Substitutions in a minibinder against a DUF3368 protein

The target is a DUF3368 domain-containing protein from Chloroflexota.

Target sequence: MIVSGYVANSSALIVYGRIGQMGLLRAVLGRVYIPPAVRREVFGDDVPPEWIKERALTQPLASRILVSRLGPGESEAIALAMEIGGTWLILDDLAARRLAESLGIPLLGSLGLLLKAKDQGLITSVAPLMEAMRCEEFRISDEVFTGILAAAGEI

Starting binder sequence: RISLKSVESLFRIFLVVMETSDDPDELRNVYRLLRHFYDENVIREFPEFSDSFKSLFEYFEEKLEERRRRR

Computed backbone of the complex, before any changes:
């Protein structure tokens, strides 16, 4: 599997920012592309970190098609992933993930990024980071929490 | 103007929406976008995609007709 980059929706950027772990996100992903809607949702008037690059859509029709089902950030993130090609897409919303899977886009979620970080030796445990995410109102069911711990070998 | 990659990507997006939509208003709106895109871009610059898009038109039309008959 050859990965040429990452496109991100807002949710992972927001939650990793809230738990003070943008540095971890940079370490796992390197350069990340975001569409204009995600840039507005996450950064507003603030300047994004150097490793997060805003990339305008060259063909907005794709996002216009998708926006009837999805939010603007999700619609533009999927559209941008299609335009760049060869990228992973970072999405958490189940409906958005199902649509992206149908389009053949490789996916990661905010919790999957913790597993990737552990596999790379960047963290020793996912549990405290998931607890921090829960404290910042990122939804993690008990079933998902336990499943991620098991996948990480922490239970 | 429009790249080959954009045509291929939009074709896939149109197809996925057609296959997964249960909303006739969504299907009609997306079909209108599909028709306009084809007429403005595909006929002149990418005639090799004409048969593929015509098949997609037929799928949309069948699905819209099927939804009408269920009412």

All structures and binding effects described here are computed predictions, and none was measured experimentally.

1. Ser9, in the binder's first helix, rests against target Met82. What does p.Ser9Leu do to the starting design? Result: Predicted affinity is much higher, and this variant becomes the running best. Leu9 touches both Met82 and Glu83 of the target. The larger nonpolar side chain probably covers this patch better, outweighing a lost hydrogen bond from binder Lys5 to the backbone of target Ile84.

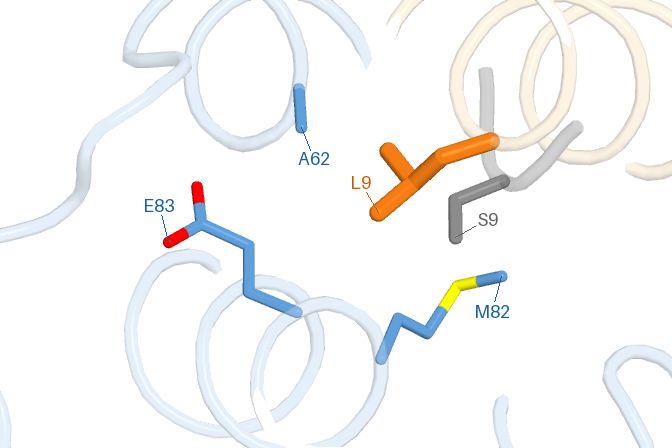
The p.Ser9Leu site, with the old side chain in gray, the new one in orange, and target Ala62, Met82 and Glu83 in blue. Throughout, dashed lines are the polar contacts of just the one model drawn; some don't hold up in repeat predictions, and the text doesn't count them.

2. Binder Arg12, in the first helix, grazes target Met82, Ser102 and Leu103, while loop residue Ser21 just reaches target Arg69. How does p.Arg12Phe + p.Ser21Glu fare? Result: The pair is predicted to destabilize the complex greatly and is dropped. No reliable binding arrangement emerges, so contacts cannot show which substitution is responsible.

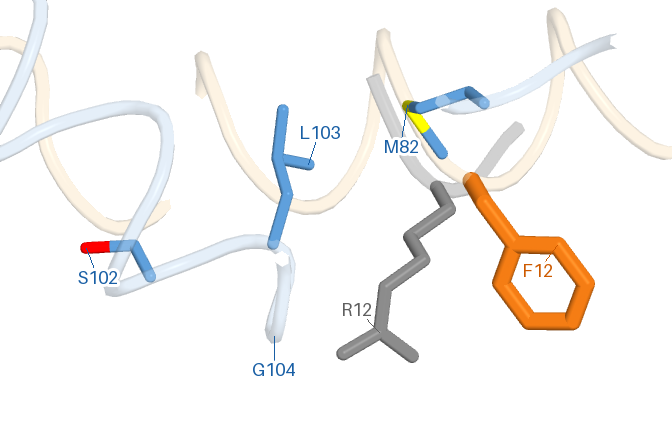
The p.Arg12Phe substitution with target Met82, Ser102, Leu103 and Gly104.

3. Glu26, in the binder's second helix, hydrogen bonds to target Ser68 and lies against target Arg69 in a salt bridge. What follows from p.Glu26Asp? Result: Predicted affinity is far lower, so Glu26 stays. Asp26 keeps the hydrogen bond but loses Arg69, and several contacts shift elsewhere. Aspartate has the same charge but is one carbon shorter, which likely leaves it unable to reach the arginine.

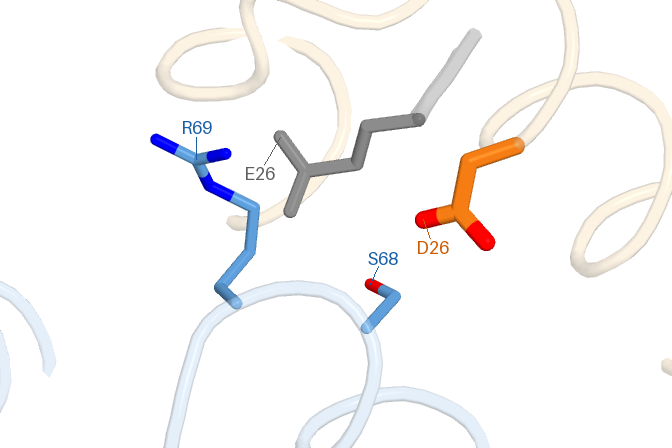
Target Ser68 and Arg69 beside p.Glu26Asp.

4. Val17, in the binder's first helix, touches target Ile65 and hydrogen bonds through its backbone to target Arg69. What is the effect of p.Val17Met? Result: The substitution is predicted to stabilize the complex and joins Leu9 in the running best. Met17 keeps both interactions, and its side chain also meets target Leu66, Arg69 and Leu99. A long, flexible chain seems to fill space that valine cannot. Target Ser68 meanwhile switches its hydrogen bond from binder Glu26 to Asn29.

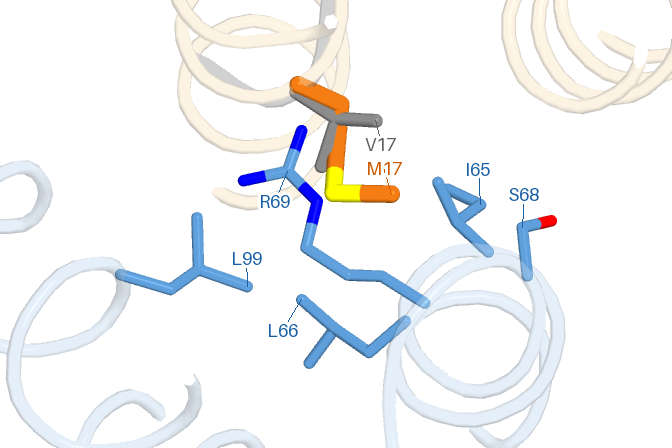
The p.Val17Met site with target Ile65, Leu66, Ser68, Arg69 and Leu99.

5. Binder Leu9 sits against target Met82 and Glu83, and Asn29, in the binder's second helix, hydrogen bonds to target Ser68. What happens with p.Leu9Lys + p.Asn29Leu? Result: Predicted affinity is much lower, and the running best stands. The binder cannot be placed with confidence. Putting a charge beside Met82 and removing a hydrogen bonding group could each be costly, but their effects are not separated.

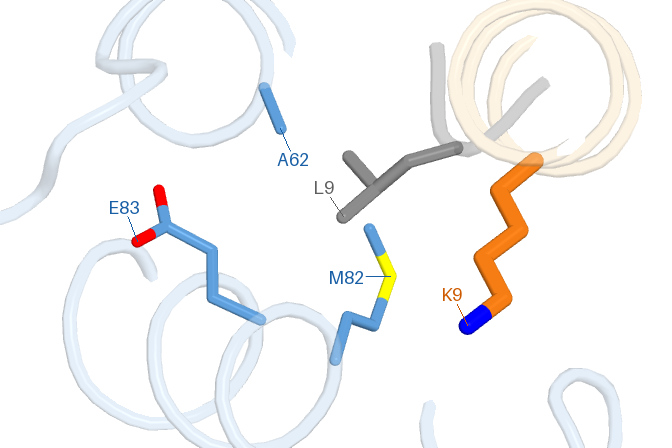
The p.Leu9Lys substitution with target Ala62, Met82 and Glu83.

6. In the binder's first helix, Lys5 brushes target Glu83 and Arg12 now leans on target Met82. How does p.Lys5Arg + p.Arg12Tyr compare with the running best? Result: Predicted affinity is about the same, and neither substitution is kept. Arg5 hydrogen bonds to the backbone of Met82, while Tyr12 leaves Met82 for target Leu103. These exchanges may cancel, or each may matter little.

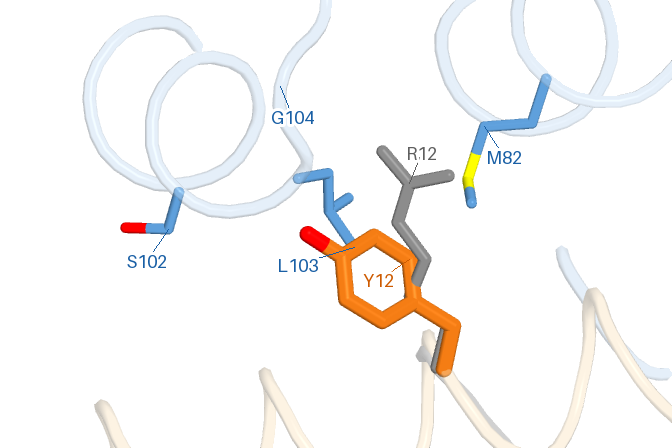
Target Met82, Ser102, Leu103 and Gly104 around p.Arg12Tyr.

7. Phe14, in the binder's first helix, contacts target Ile65, and binder Ser21 skims target Arg69. What does p.Phe14Trp + p.Ser21Val do? Result: It is predicted to destabilize the complex strongly and is set aside. Trp14 adds contact with target Leu61, and Val21 settles against Arg69. That arginine gains a backbone hydrogen bond with binder Thr20, but loses the one with binder Met17 and its salt bridge to binder Glu26. This rearrangement may cost more than the added packing returns, though neither substitution can be singled out.

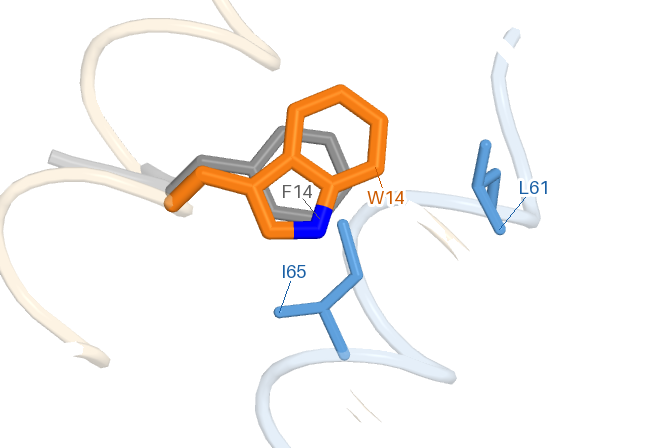
The p.Phe14Trp site with target Leu61 and Ile65.

8. Binder Leu9 covers target Met82 and Glu83, while binder Glu26 touches target Ser68 and pairs with the charge of target Arg69. What comes of p.Leu9Val + p.Glu26Gln? Result: The variant has far lower predicted affinity and is discarded. There is no trustworthy model of its interface. Valine has less reach than leucine and neutral glutamine cannot form a salt bridge, so either or both could contribute.

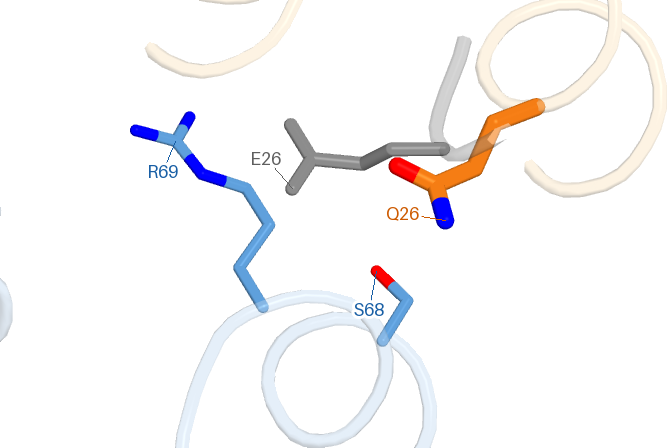
The p.Glu26Gln substitution with target Ser68 and Arg69.

9. Binder Ser21 has only glancing contact with target Arg69, and Phe37, in the binder's second helix, rests on target Leu61. How does p.Ser21Thr + p.Phe37Tyr turn out? Result: Predicted affinity is much lower, leaving the running best unchanged. Thr21 lies against Arg69, and Tyr37 keeps Leu61 while hydrogen bonding to target Gln59. However, binder Arg12, Phe14 and Met17 lose contact with target Met82, Ile65 and Leu66, respectively. The pair may trade useful nonpolar packing for hydrogen bonds that must compete with water.

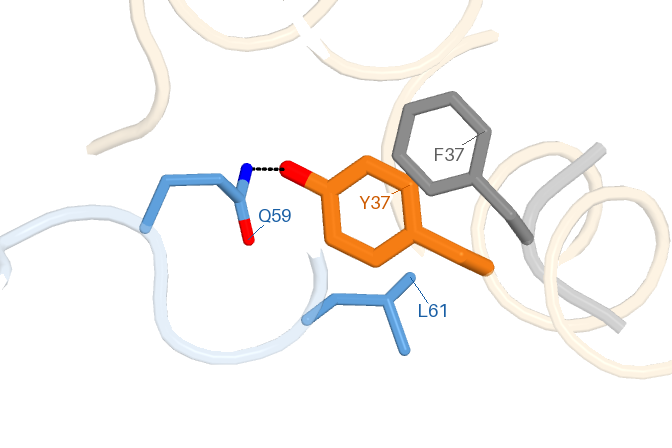
Target Gln59 and Leu61 beside p.Phe37Tyr.

10. Ser55 and Leu64 lie in the binder's third helix, with no lasting contact to the target. What is the effect of p.Ser55Lys + p.Leu64Ile? Result: Predicted affinity is higher, and both substitutions enter the running best. Neither new residue steadily touches the target, so contacts do not explain the gain. An indirect effect on the binder's fold or overall charge is possible.

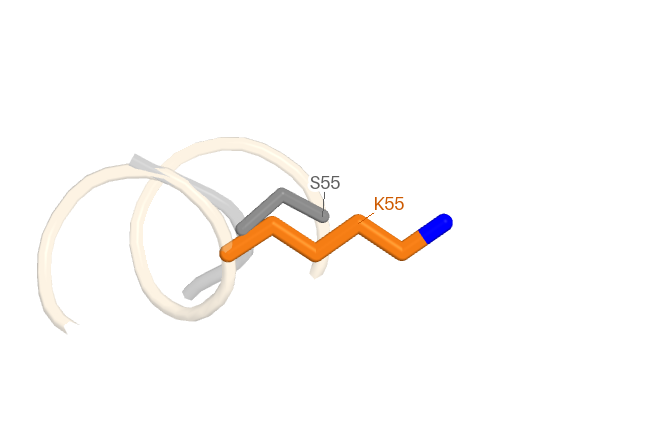
The p.Ser55Lys site, with no target residue near enough to draw.

11. Binder Leu9 meets target Met82 and Glu83, and Ile13, a helical turn along, nestles among target Ala62, Ile65, Leu66 and Met82. What happens with p.Leu9His + p.Ile13Met? Result: Together they are predicted to destabilize the complex severely, and neither is retained. The binder's placement becomes uncertain. A polar ring at position 9, an altered shape at position 13, or both may fit this largely nonpolar surface poorly.

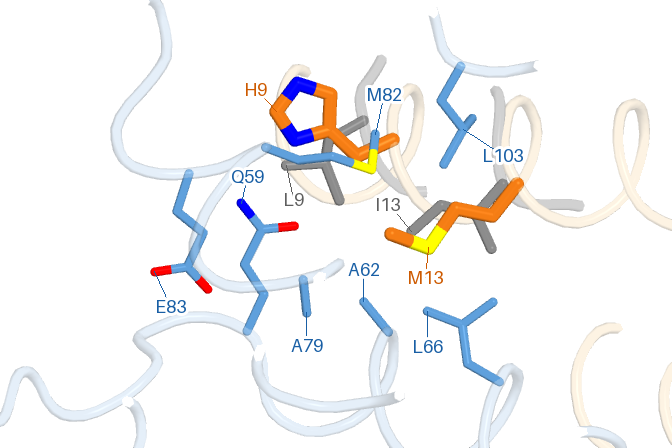
The p.Leu9His + p.Ile13Met substitutions with target Gln59, Ala62, Leu66, Ala79, Met82, Glu83 and Leu103.

12. Neither His36, in the binder's second helix, nor Arg71, at its C terminus, consistently touches the target. What does p.His36Asp + p.Arg71Gln change? Result: Predicted affinity is essentially unchanged, and the running best stays. The new residues also lack steady contacts, which probably explains why the shift in charge is tolerated.

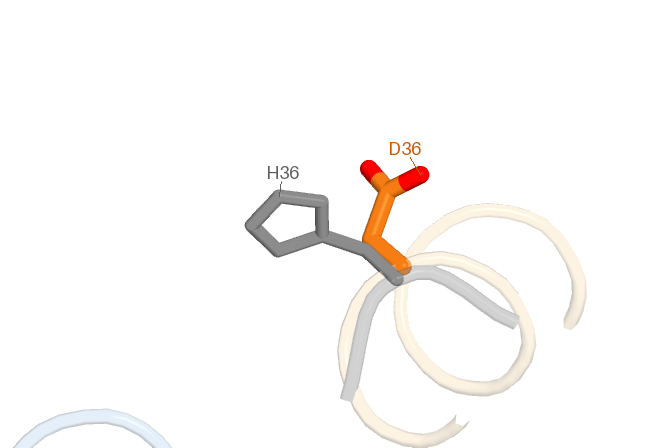
The p.His36Asp site, with no target residue close enough to show.

13. In the running best, binder Asn29 now only brushes target Ser68. How does p.Asn29Lys fare? Result: There is no clear change in predicted affinity, and Asn29 is kept. Lys29 has similarly faint contact with Ser68, suggesting that this position accepts polar side chains of different length and charge.

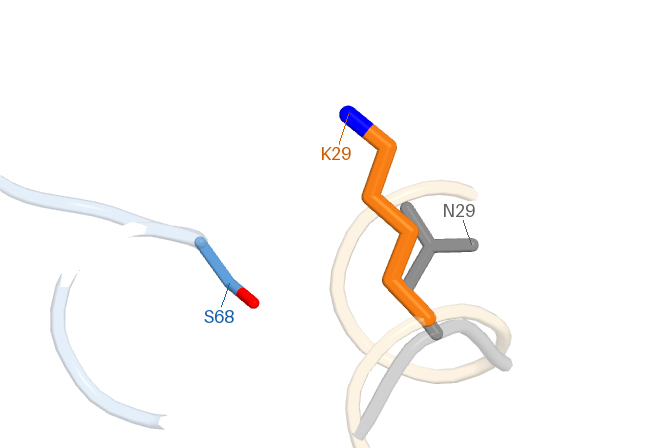
Target Ser68 beside p.Asn29Lys.

14. Binder Leu9 lies on target Met82 and Glu83, whereas Phe49, in the binder's third helix, has no steady target partner. What follows from p.Leu9Asn + p.Phe49Tyr? Result: Much lower predicted affinity rules this variant out. Asn9 touches Met82 and hydrogen bonds to its backbone but gives up Glu83. Despite some gains elsewhere, binder Phe14 and Leu33 lose target Ile65, and binder Met17 loses target Leu99. Poorer nonpolar packing is a plausible cause, although Tyr49 might also disturb the fold.

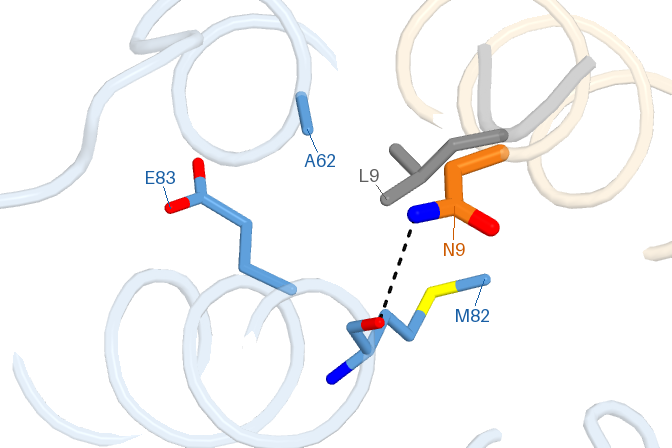
The p.Leu9Asn substitution with target Ala62, Met82 and Glu83.

15. Val16, in the binder's first helix, contacts target Ser102 and Leu103. What does p.Val16Thr do? Result: Predicted affinity stays about level, and Val16 remains. Thr16 touches the same residues. Threonine resembles valine in shape, and this partly polar patch apparently tolerates its hydroxyl group.

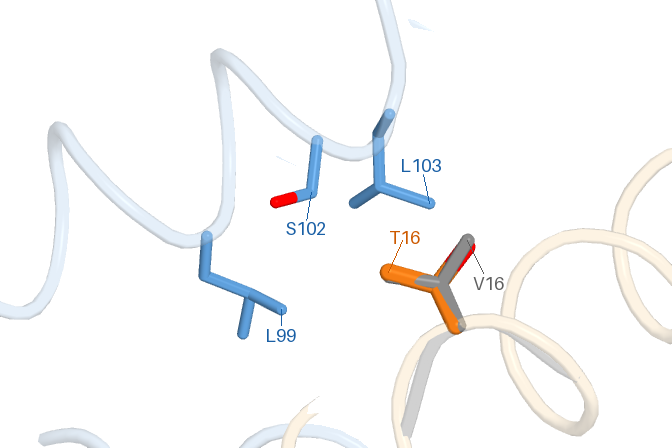
The p.Val16Thr site with target Leu99, Ser102 and Leu103.

16. Binder Leu9 contacts target Met82 and Glu83. Binder Met17 touches target Ile65, Arg69 and Leu99, with a backbone hydrogen bond to Arg69. What is the outcome of p.Leu9Lys + p.Met17Leu? Result: This pair is predicted to destabilize the complex greatly and is not carried forward. As in variant 5, which also has Lys9, no dependable binding arrangement is found. That casts suspicion on the lysine, though both variants include another substitution.

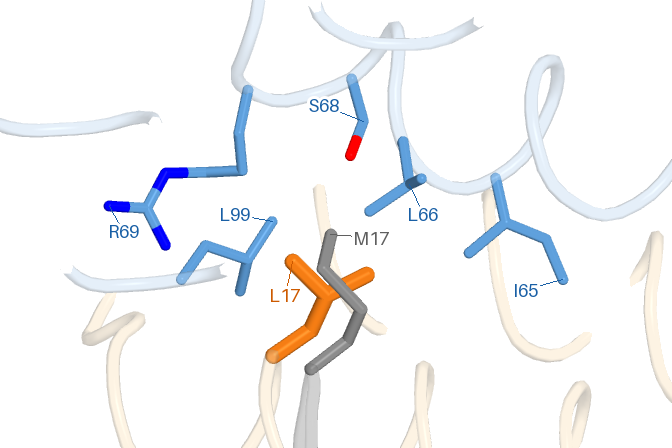
The p.Met17Leu substitution with target Ile65, Leu66, Ser68, Arg69 and Leu99.

17. Leu33, in the binder's second helix, rests against target Arg64 and Ile65. How does p.Leu33Glu compare? Result: Predicted affinity is far lower, so Leu33 stays. Glu33 forms a salt bridge with Arg64 but loses Ile65. Binder Phe14 also loses Ile65, and binder Met17 loses target Leu99. The new charge pair probably cannot repay the disruption of the nonpolar cluster around Ile65.

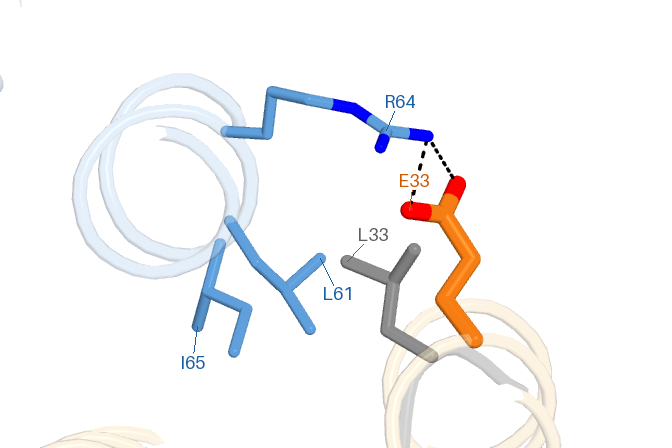
Target Leu61, Arg64 and Ile65 around p.Leu33Glu.

18. Binder Met17 spans target Ile65, Arg69 and Leu99. What does p.Met17Leu do by itself? Result: Predicted affinity is lower, and Met17 is retained. Leu17 keeps Ile65, Leu99 and the backbone hydrogen bond, but its side chain no longer lies against Arg69. Binder Glu26 and Val30 also lose target Ser68 and Ile65, respectively. Like valine, leucine seems to lack methionine's reach. The loss is milder than in variant 16, which implies that Lys9 does additional harm there.

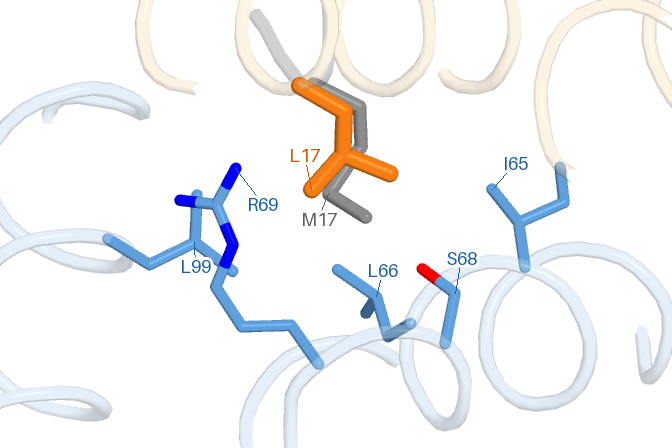
The p.Met17Leu site among target Ile65, Leu66, Ser68, Arg69 and Leu99.

The best design overall is variant 10, which carries p.Ser9Leu + p.Val17Met + p.Ser55Lys + p.Leu64Ile. Its predicted affinity is much higher than that of the starting design, and its interface is modelled with confidence.

Final binder sequence: RISLKSVELLFRIFLVMMETSDDPDELRNVYRLLRHFYDENVIREFPEFSDSFKKLFEYFEEKIEERRRRR

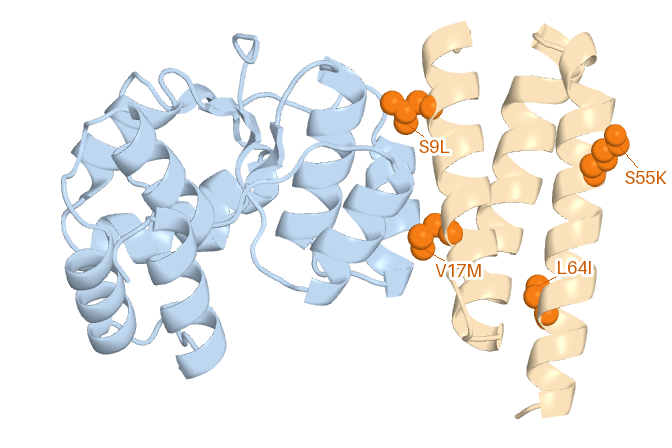
The whole final complex, with the target in pale blue, the binder in pale orange, and side chains that differ from the start as orange spheres.

The predictions favor a binder that lays a nonpolar face over target Leu61, Ala62, Ile65, Leu66, Met82, Leu99 and Leu103. Here that face consists of Leu9, Leu10, Ile13, Phe14, Val16 and Met17 from the binder's first helix, and Val30, Leu33 and Phe37 from its second. Single substitutions give the clearest preferences: leucine over serine at position 9, the long methionine over valine or leucine at 17, and leucine over glutamate at 33. The main polar anchor appears to be target Arg69, held by binder Thr20, the backbone of Met17, and Glu26, whose position calls for an acid long enough to make the salt bridge.

Threonine at binder position 16 and lysine at 29 are tolerated, and Lys55 with Ile64 is favored for reasons the contacts do not reveal. The predictions argue against shortening Glu26 or putting lysine at 9 or glutamate at 33. Every variant that replaces Leu9 or Ser21 also fares much worse, although each includes a second substitution. An added hydrogen bond, salt bridge or larger ring is best avoided when it comes at the expense of the packing around target Ile65 or the interactions that hold target Arg69.